# Editing a Nanobody Against an Ester Cyclase

The starting design is a nanobody with no settled place on its target, an ester cyclase from Pseudomonadota: the prediction cannot say with confidence how the two fit together. Every structure and outcome here comes from computation, and none from measurement.

Target sequence: MPTLQDVYLACLDCLNRQAFDELGTFVDDTVEHNGRPFGLSGYRDMLVNDFADIPDLRFEADILVSDANRIAARLSFDCTPKAAFMGLPVNGRKVQFCEHVFYEFGHNKIRRVWSVIDKAAIEHPLG

Starting nanobody: DVQLVESGGGLVQPGGSLRLSCAASESYFSGYMAAWYRQGPGEQRELVAVILLSGRTNYADSVKGRFTISRDNAKNMVYLLMSNLRPEDTAVYYCNRNRFGPWGQGTQVTVSS

Co-folded model of the target and the binder:
Amino acid sequence: MPTLQDVYLACLDCLNRQAFDELGTFVDDTVEHNGRPFGLSGYRDMLVNDFADIPDLRFEADILVSDANRIAARLSFDCTPKAAFMGLPVNGRKVQFCEHVFYEFGHNKIRRVWSVIDKAAIEHPLG
Amino acid sequence: DVQLVESGGGLVQPGGSLRLSCAASESYFSGYMAAWYRQGPGEQRELVAVILLSGRTNYADSVKGRFTISRDNAKNMVYLLMSNLRPEDTAVYYCNRNRFGPWGQGTQVTVSS
């Protein structure tokens, strides 16, 4: 039987394939993101927007920690934003940054997400 | 590059109202969710209101019932109607599609008696 981490990695693969029609396999209909009850459709919309802003976005897990129903992950990104990224002038260059995220699962689906983007890693190299 | 221009901020007394506007270059909002964020003094930028593709809206608890997000896709505009304003609503307000896009200069809202 797949572990919770195996389920999460399959979810990341789904995101990296931009297979948004399959997202309901991994994300609960009532999902909350940073305290907002986006639901599956709102969560899908958020990810569609992410890839629209950064077409080569790719979710890679550096660190995974889990218990019975939660995952904490450090995700790393190496990608090329189409425009200014989070207000920073990236001038068509690849940027590297991390996301620190906690997930709560119910019935092997994501129910709640708490996410923080480590913007400082981008600001430092850009000056 | 996409340009975002927020406007409609100002100084207002508690209990007052303001209507914020966001103009985007290109068709930045058409076909995507839109959002308003705010950043108070010494604080991190926080999500305030979201309008989804379906037209559904979502708000931070601190503004629910007082703020209304809306959009005009034909004009590529997003709006935030703010009523019953409180001193804690004082912040620079920003529009965007999501968390990764470019940011405009924002529009200052100051609620002070």
């Amino acid at each position: 039987m797949p572990t919770l981490q195996d389920v999460y990695l399959a979810c990341l693969d789904c995101l990296n394939r931009q297979a948004f029609d399959e997202l309901g396999t991994f994300v609960d209909d009532t999902v909350e993101h940073n305290g907002r009850p986006f639901g599956l459709s709102g969560y899908r919309d958020m990810l569609v927007n992410d890839f629209a802003d950064i077409p080569d976005l790719r979710f890679e897990a550096d660190i995974l920690v889990s218990d019975a129903n939660r995952i904490a992950a450090r995700l790393s990104f190496d990608c090329t934003p189409k425009a200014a990224f989070m207000g920073l002038p990236v001038n068509g260059r690849k940027v590297q940054f991390c996301e620190h995220v906690f997930y709560e699962f119910g019935h092997n689906k994501i129910r709640r997400v708490w996410s923080v983007i480590d913007k400082a890693a981008i600001e430092h190299p850009l000056g | 590059d996409v340009q975002l221009v927020e406007s409609g901020g100002g100084l207002v007394q508690p209990g007052g109202s303001l209507r914020l506007s966001c103009a985007a270059s290109e068709s930045y909002f058409s076909g995507y969710m839109a959002a308003w964020y705010r950043q108070g003094p010494g604080e991190q930028r926080e999500l305030v209101a979201v309008i989804l593709l379906s037209g559904r809206t979502n708000y931070a608890d601190s503004v629910k019932g007082r703020f209304t997000i809306s959009r005009d896709n034909a004009k590529n505009m997003v709006y935030l109607l703010m009523s019953n304003l409180r001193p804690e609503d004082t912040a620079v307000y920003y529009c965007n599609r999501n968390r990764f896009g470019p940011w405009g200069q924002g529009t200052q809202v100051t609620v002070s008696s």

Residues are numbered sequentially along each chain, without an antibody numbering scheme. Each round edits the template, the best nanobody so far, in its binding loops, CDR1, CDR2 and CDR3.

## Round 1: Tyr28Gln

What happens when Tyr28Gln trades an aromatic ring in CDR1 for a flexible amide? Predicted affinity is lower. Neither version has a reliable pose, so no contact explains the drop, and the starting design remains the template.

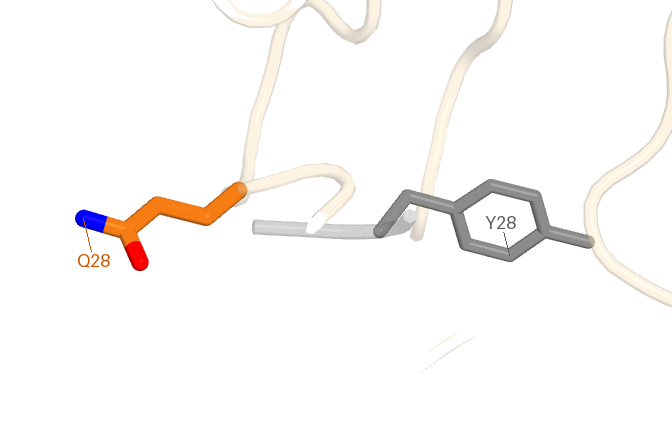
Tyr28Gln, with the old binder overlaid on the new pose, the old side chain gray and the new one orange; target residues, blue in close-ups, are too distant to appear. Only one of the repeated predictions is pictured each time, with dashes for its possible hydrogen bonds; a bond that most other predictions lack is treated as absent in the text.

## Round 2: Tyr32Pro/Tyr59His/Asn98Asp

How does Tyr32Pro/Tyr59His/Asn98Asp fare, with one edit in each loop? It comes out behind in the prediction and is dropped. Proline restricts the CDR1 backbone, histidine shrinks a CDR2 ring and aspartate adds negative charge to CDR3, but their effects cannot be separated, and the pose stays uncertain.

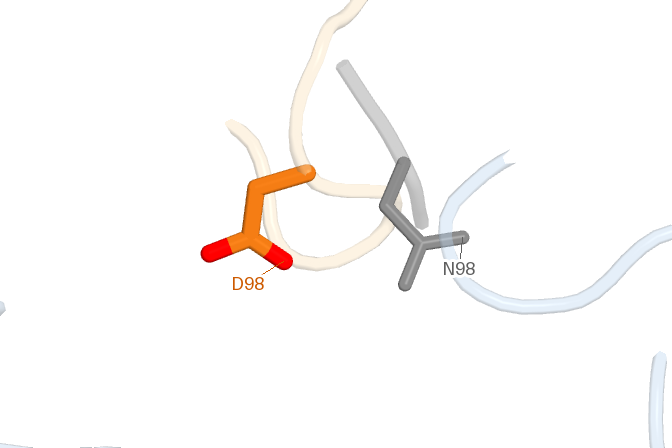
Asn98Asp, with the old binder overlaid on the new pose and no target residue nearby.

## Round 3: Tyr32Phe/Arg99Gly/Gly101Asn

What if Tyr32Phe/Arg99Gly/Gly101Asn removes a hydroxyl from CDR1, while CDR3 loses a positive charge and has its flexible glycine relocated? Predicted binding is weaker, so the template stands. There is no dependable interface from which to read a cause.

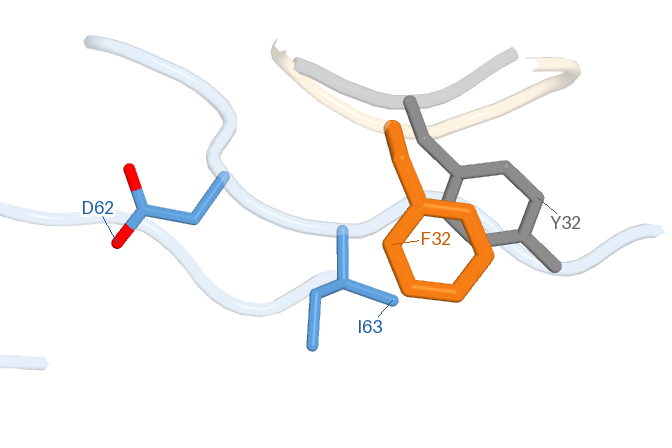
Tyr32Phe near target Asp62 and Ile63, with the old binder overlaid on the new pose.

## Round 4: Tyr28Ser

Does CDR1 take to a small polar residue, as in Tyr28Ser? The edit is expected to hurt and is discarded. Both serine and glutamine trail tyrosine, which may mean its ring is useful, though no trustworthy pose shows how.

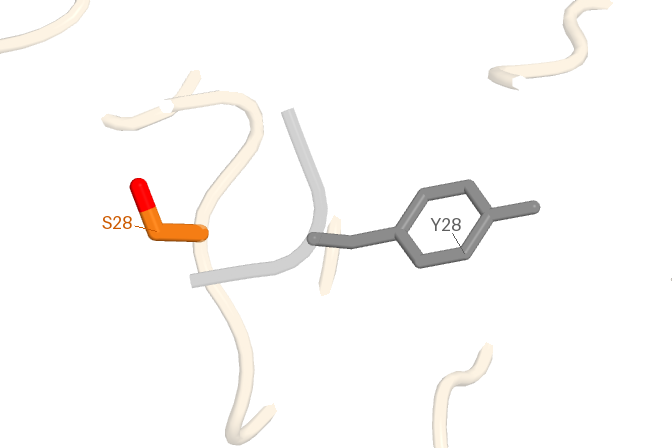
Tyr28Ser, with the old binder overlaid on the new pose and no target residue in range.

## Round 5: Tyr28His/Tyr59Glu/Arg99Lys

What about Tyr28His/Tyr59Glu/Arg99Lys, which keeps a ring in CDR1 and a positive charge in CDR3 while adding an acid to CDR2? Predicted affinity falls, and the template is unchanged. With the nanobody still unplaced, the cause is open.

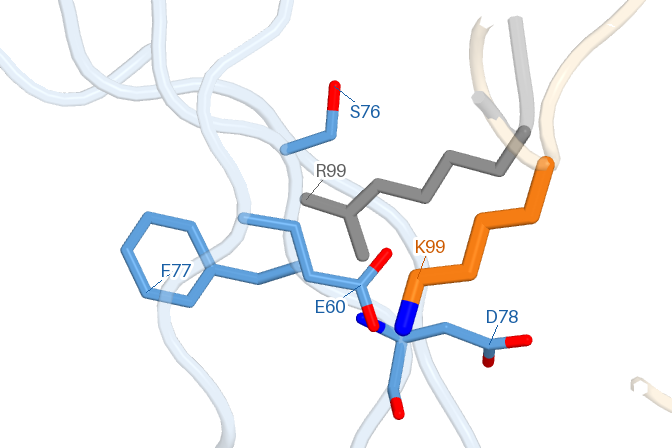
Arg99Lys near target Glu60, Ser76, Phe77 and Asp78, with the old binder overlaid on the new pose.

## Round 6: Gly101Met

How does CDR3 respond when Gly101Met adds a long hydrophobic side chain? The variant falls behind in the prediction, so glycine stays. The loop may need glycine's backbone freedom, but that is a guess without a settled pose.

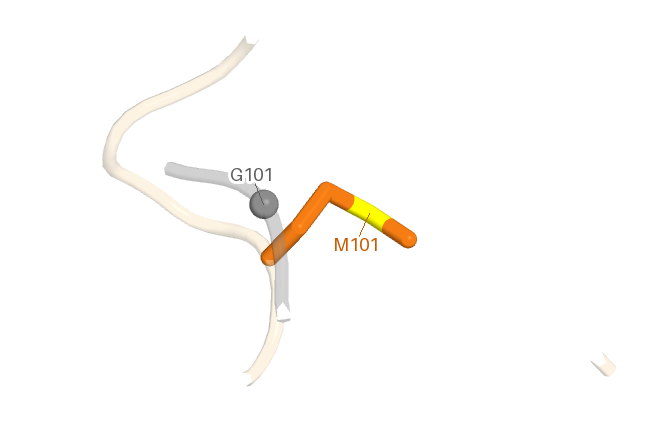
Gly101Met, with the old binder overlaid on the new pose and no target residue nearby.

## Round 7: Arg97Ser

What follows when Arg97Ser puts a short, neutral residue at the base of CDR3? Predicted binding weakens, and arginine is kept. Its charge or reach could matter, although neither model is reliable enough to identify a partner.

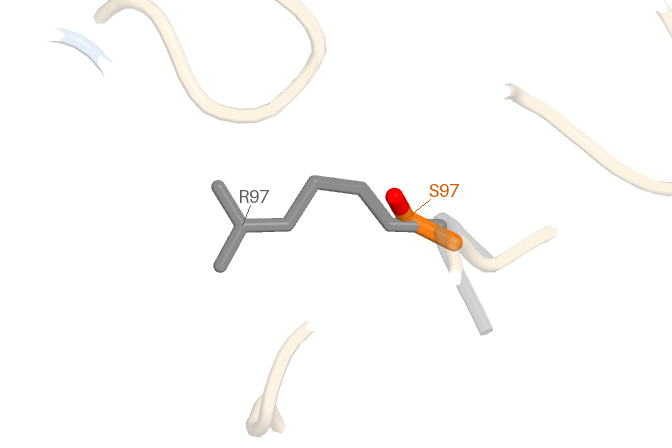
Arg97Ser, with the old binder overlaid on the new pose and no target residue close enough to draw.

## Round 8: Met33Tyr

Does Met33Tyr, replacing a pliable CDR1 side chain with a broad ring, make a difference? It is expected to hurt, so methionine remains. The ring may be harder to accommodate, but the placement is too doubtful to tell.

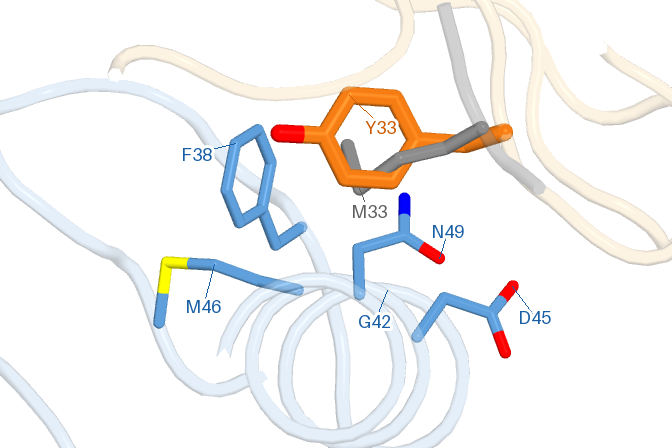
Met33Tyr with target Phe38, Gly42, Asp45, Met46 and Asn49.

## Round 9: Tyr32Arg

What does a positive charge in CDR1 do, introduced by Tyr32Arg alone? Predicted affinity is lower, and the edit is set aside. The pose remains unresolved, so contacts offer no explanation.

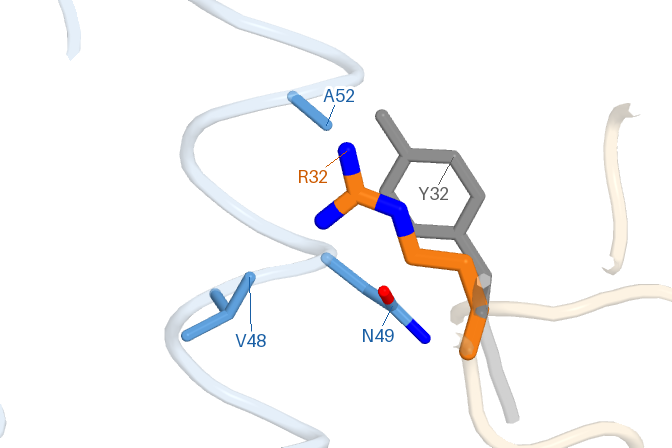
Tyr32Arg with target Val48, Asn49 and Ala52.

## Round 10: Phe100Val

How does Phe100Val compare, keeping this CDR3 position hydrophobic but making it smaller? It comes out behind in the prediction, leaving the starting design as the template. The ring's larger surface may be useful, though neither version docks convincingly.

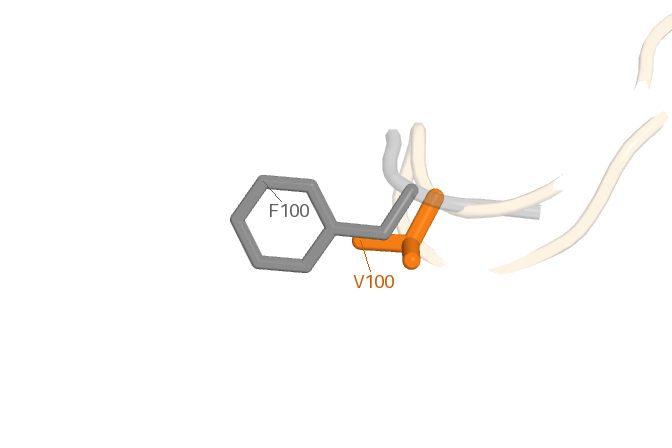
Phe100Val, with the old binder overlaid on the new pose and no target residue in range.

## Round 11: Leu53Arg

What happens when Leu53Arg exchanges a hydrophobic CDR2 side chain for a positive one? Predicted binding is far stronger, and this becomes the template.

Where the leucine version had no reliable placement, there is now a defined interface. Arg53 lies against target Asp45 and hydrogen-bonds to it through its own backbone. This helical stretch of the target also carries Asp50 and Asp53, so a positive residue plausibly suits its acidic surface. That is an inference, since Arg53 shows no salt bridge.

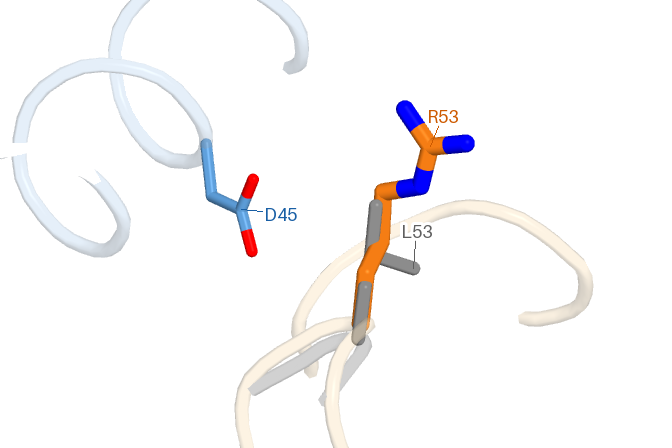
Leu53Arg with target Asp45.

## Round 12: Tyr32Arg/Arg53Leu/Arg56Ser

What if Tyr32Arg/Arg53Leu/Arg56Ser takes two arginines out of CDR2 and puts one into CDR1? Predicted affinity drops, and the template holds.

Tyr32 rests against target Val48, Asn49 and Ala52, whereas Arg32 meets only Asn49. Leu53 keeps the backbone hydrogen bond to target Asp45 but loses the packing, and Ser56 lacks Arg56's hydrogen bond to target Ser41. Backbone hydrogen bonds from binder Met33 to target Asn49 and from binder Gly101 to target Met86 also disappear. Undoing the previous edit probably contributes, though this round does not isolate it.

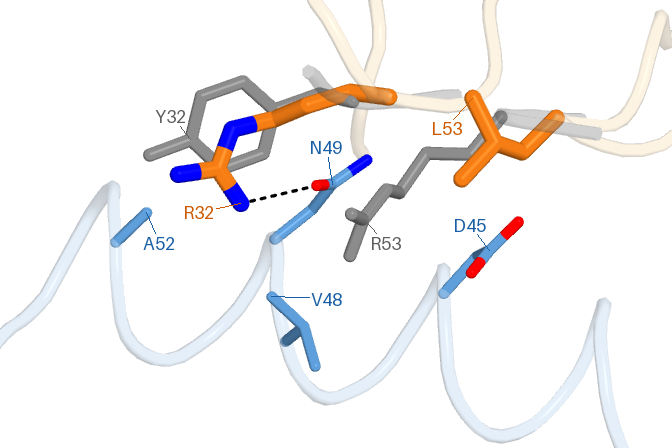
Tyr32Arg and Arg53Leu with target Asp45, Val48, Asn49 and Ala52.

## Round 13: Ala34Val

Does the extra bulk of Ala34Val in CDR1 matter? The edit is expected to help, and it joins the template.

Neither residue makes lasting contact with the target. Meanwhile, binder Asn98 loses a hydrogen bond to target Asp50, binder Arg99 a salt bridge with target Glu99, and binder Phe100 its packing against target Phe97. These contacts do not explain the gain. Valine may fill space within the nanobody and steady its loops.

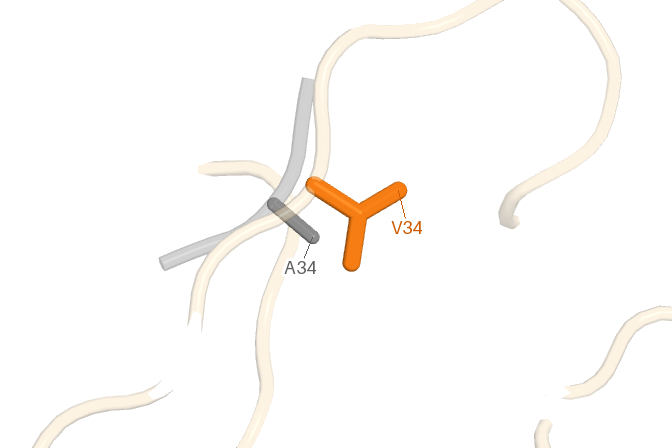
Ala34Val, with no target residue close enough to draw.

## Round 14: Met33Thr/Val50Trp/Phe100Val

What comes of Met33Thr/Val50Trp/Phe100Val, which shrinks side chains in CDR1 and CDR3 and enlarges one in CDR2? Predicted binding is far weaker, and the variant is discarded.

In the template, Met33 nestles against target Asp45 and Met46, Val50 against Phe38, and Phe100 against Ile54, Phe85 and Met86. After the edits, no reliable pose remains. The smaller residues may leave gaps while tryptophan crowds its neighbours, but no single edit can be blamed.

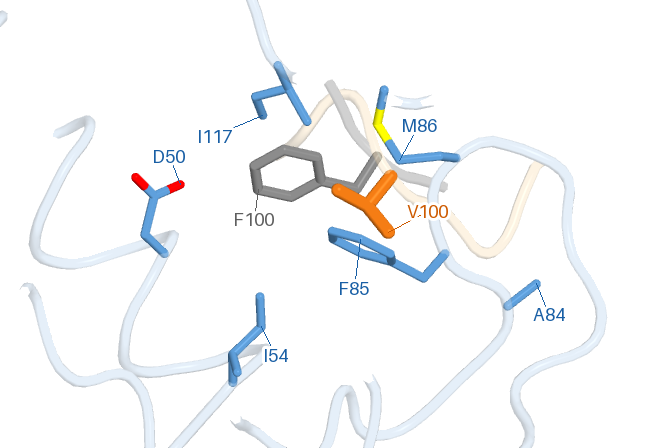
Phe100Val, with the variant overlaid on the earlier pose, among target Asp50, Ile54, Ala84, Phe85, Met86 and Ile117.

## Round 15: Tyr28Asn/Tyr32Leu/Arg56Asp

How does Tyr28Asn/Tyr32Leu/Arg56Asp fare, removing two CDR1 rings and reversing a CDR2 charge? It comes out behind in the prediction and is not kept.

Asn28 loses tyrosine's glancing contact with target Asp53. Leu32 retains target Asn49 but gives up Val48 and Ala52, and Asp56 lacks the hydrogen bond to target Ser41. Elsewhere, binder Tyr37 replaces Leu47 in hydrogen-bonding to target Arg36. Packing is gained at target Gly42 and Val48 and lost at Ala83 and Met86. This suggests a shifted fit that cannot be traced to one edit.

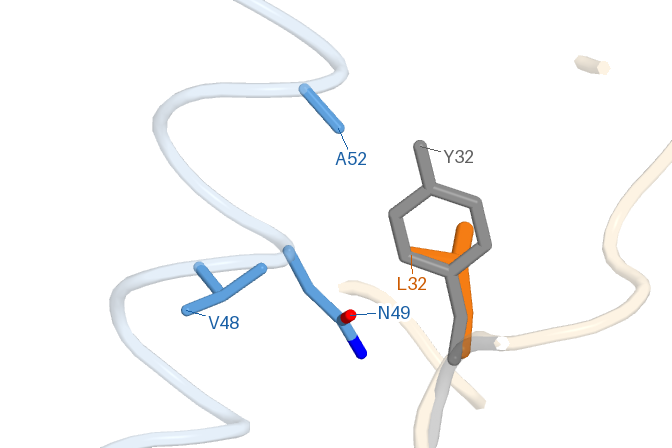
Tyr32Leu with target Val48, Asn49 and Ala52.

## Round 16: Ser30Val

What does Ser30Val do by making a polar CDR1 position hydrophobic? Predicted affinity is essentially unchanged, and the template keeps serine. Neither side chain engages the target steadily, which may explain the indifference. Binder Arg99 gains contact with target Met46, while binder Phe100 loses contact with target Ile54.

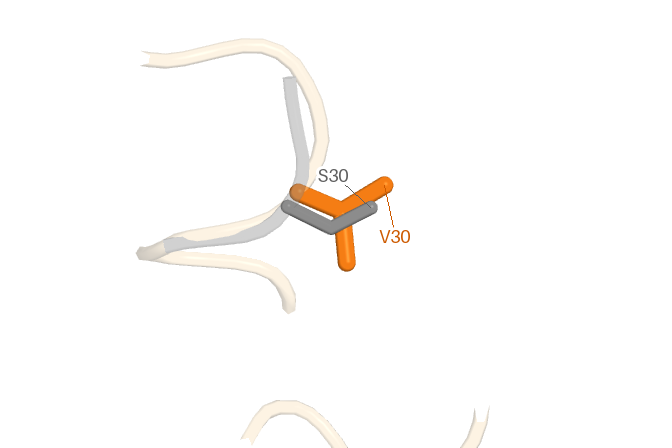
Ser30Val, with no target residue in range.

## Round 17: Arg97Tyr

What changes when Arg97Tyr places a large but neutral side chain in CDR3? Predicted affinity is far lower, so arginine stays.

Tyrosine preserves the backbone hydrogen bond to target Asn49 and adds packing there, but Arg97's salt bridge with target Asp53 is gone. Binder Arg99 gains a salt bridge with target Glu99, and binder Pro102 moves from target Ala83 to Ala84. The charge pair with Asp53 seems hard to replace, a reading consistent with Arg97Ser.

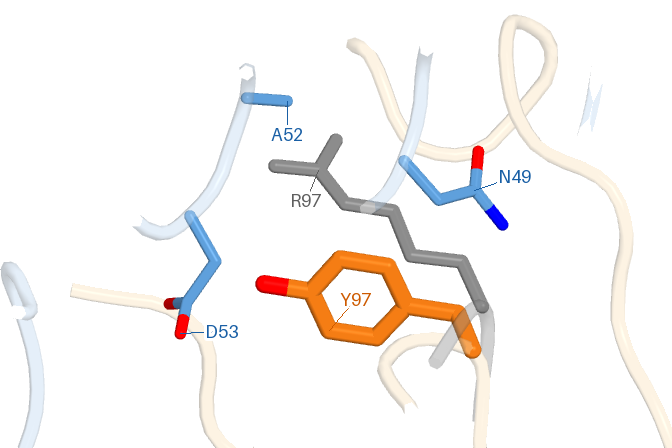
Arg97Tyr with target Asn49, Ala52 and Asp53.

## Round 18: Tyr32Arg/Ser54Asp/Arg56Gly

What if Tyr32Arg/Ser54Asp/Arg56Gly makes CDR1 more positive and CDR2 more negative? The combination comes out ahead in the prediction and becomes the template.

Arg32 keeps only target Asn49 among tyrosine's partners. Gly56 gives up the hydrogen bond to target Ser41, which Asp54 now grazes where serine had no stable contact. Binder Arg97 gains packing against target Asn49. These changes do not clearly explain the improvement, though glycine might let CDR2 settle differently. Tyr32Arg was unfavorable alone and in round 12, so its effect may depend on context, or the other edits may outweigh it.

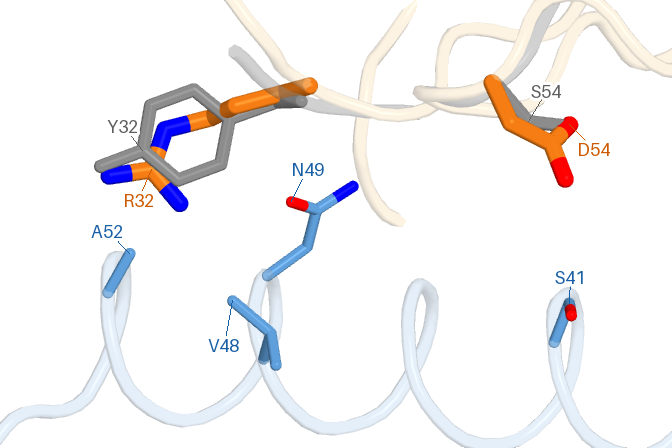
Tyr32Arg and Ser54Asp with target Ser41, Val48, Asn49 and Ala52.

## The design carrying Tyr32Arg/Ala34Val/Leu53Arg/Ser54Asp/Arg56Gly

This last template is the best overall, with a confidently modelled interface and far stronger predicted binding than the start.

Final nanobody: DVQLVESGGGLVQPGGSLRLSCAASESYFSGRMVAWYRQGPGEQRELVAVILRDGGTNYADSVKGRFTISRDNAKNMVYLLMSNLRPEDTAVYYCNRNRFGPWGQGTQVTVSS

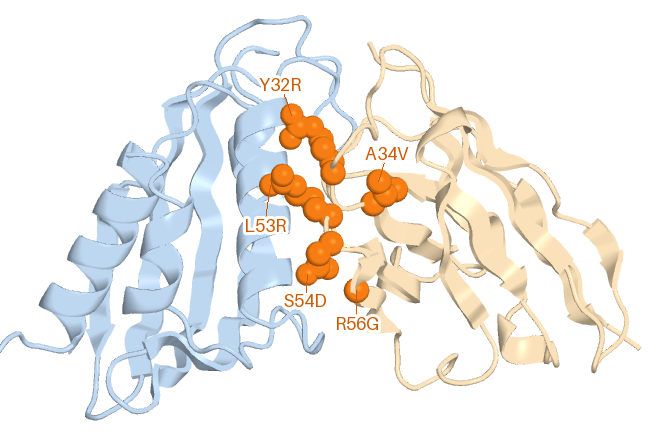
The whole final complex, with the target pale blue, the binder pale orange and the side chains that differ from the start as orange spheres.

So what does this target want from a binder? Along its acidic helical face, the predictions favor arginines: binder Arg53 against target Asp45, Arg97 in a salt bridge with Asp53, and Arg99 in another with Asp50. Single edits support the first two. Binder Asn98 also hydrogen-bonds to target Asp53, while the backbones of Met33 and Arg97 hold target Asn49.

Around those polar contacts, the predictions favor hydrophobic side chains of fitting size. Binder Met33 lies on target Met46, binder Leu47 and Val50 on target Phe38, and the aromatic binder Phe100 on target Ile54, Phe85 and Met86. Valine is preferred to alanine at binder position 34, despite making no steady contact.

The predictions argue against removing arginine at binder positions 53 or 97, replacing Tyr28 with a smaller polar residue, putting tyrosine at 33, shrinking Phe100 or adding bulk at Gly101. Arg32, Asp54 and Gly56 are supported only as a set.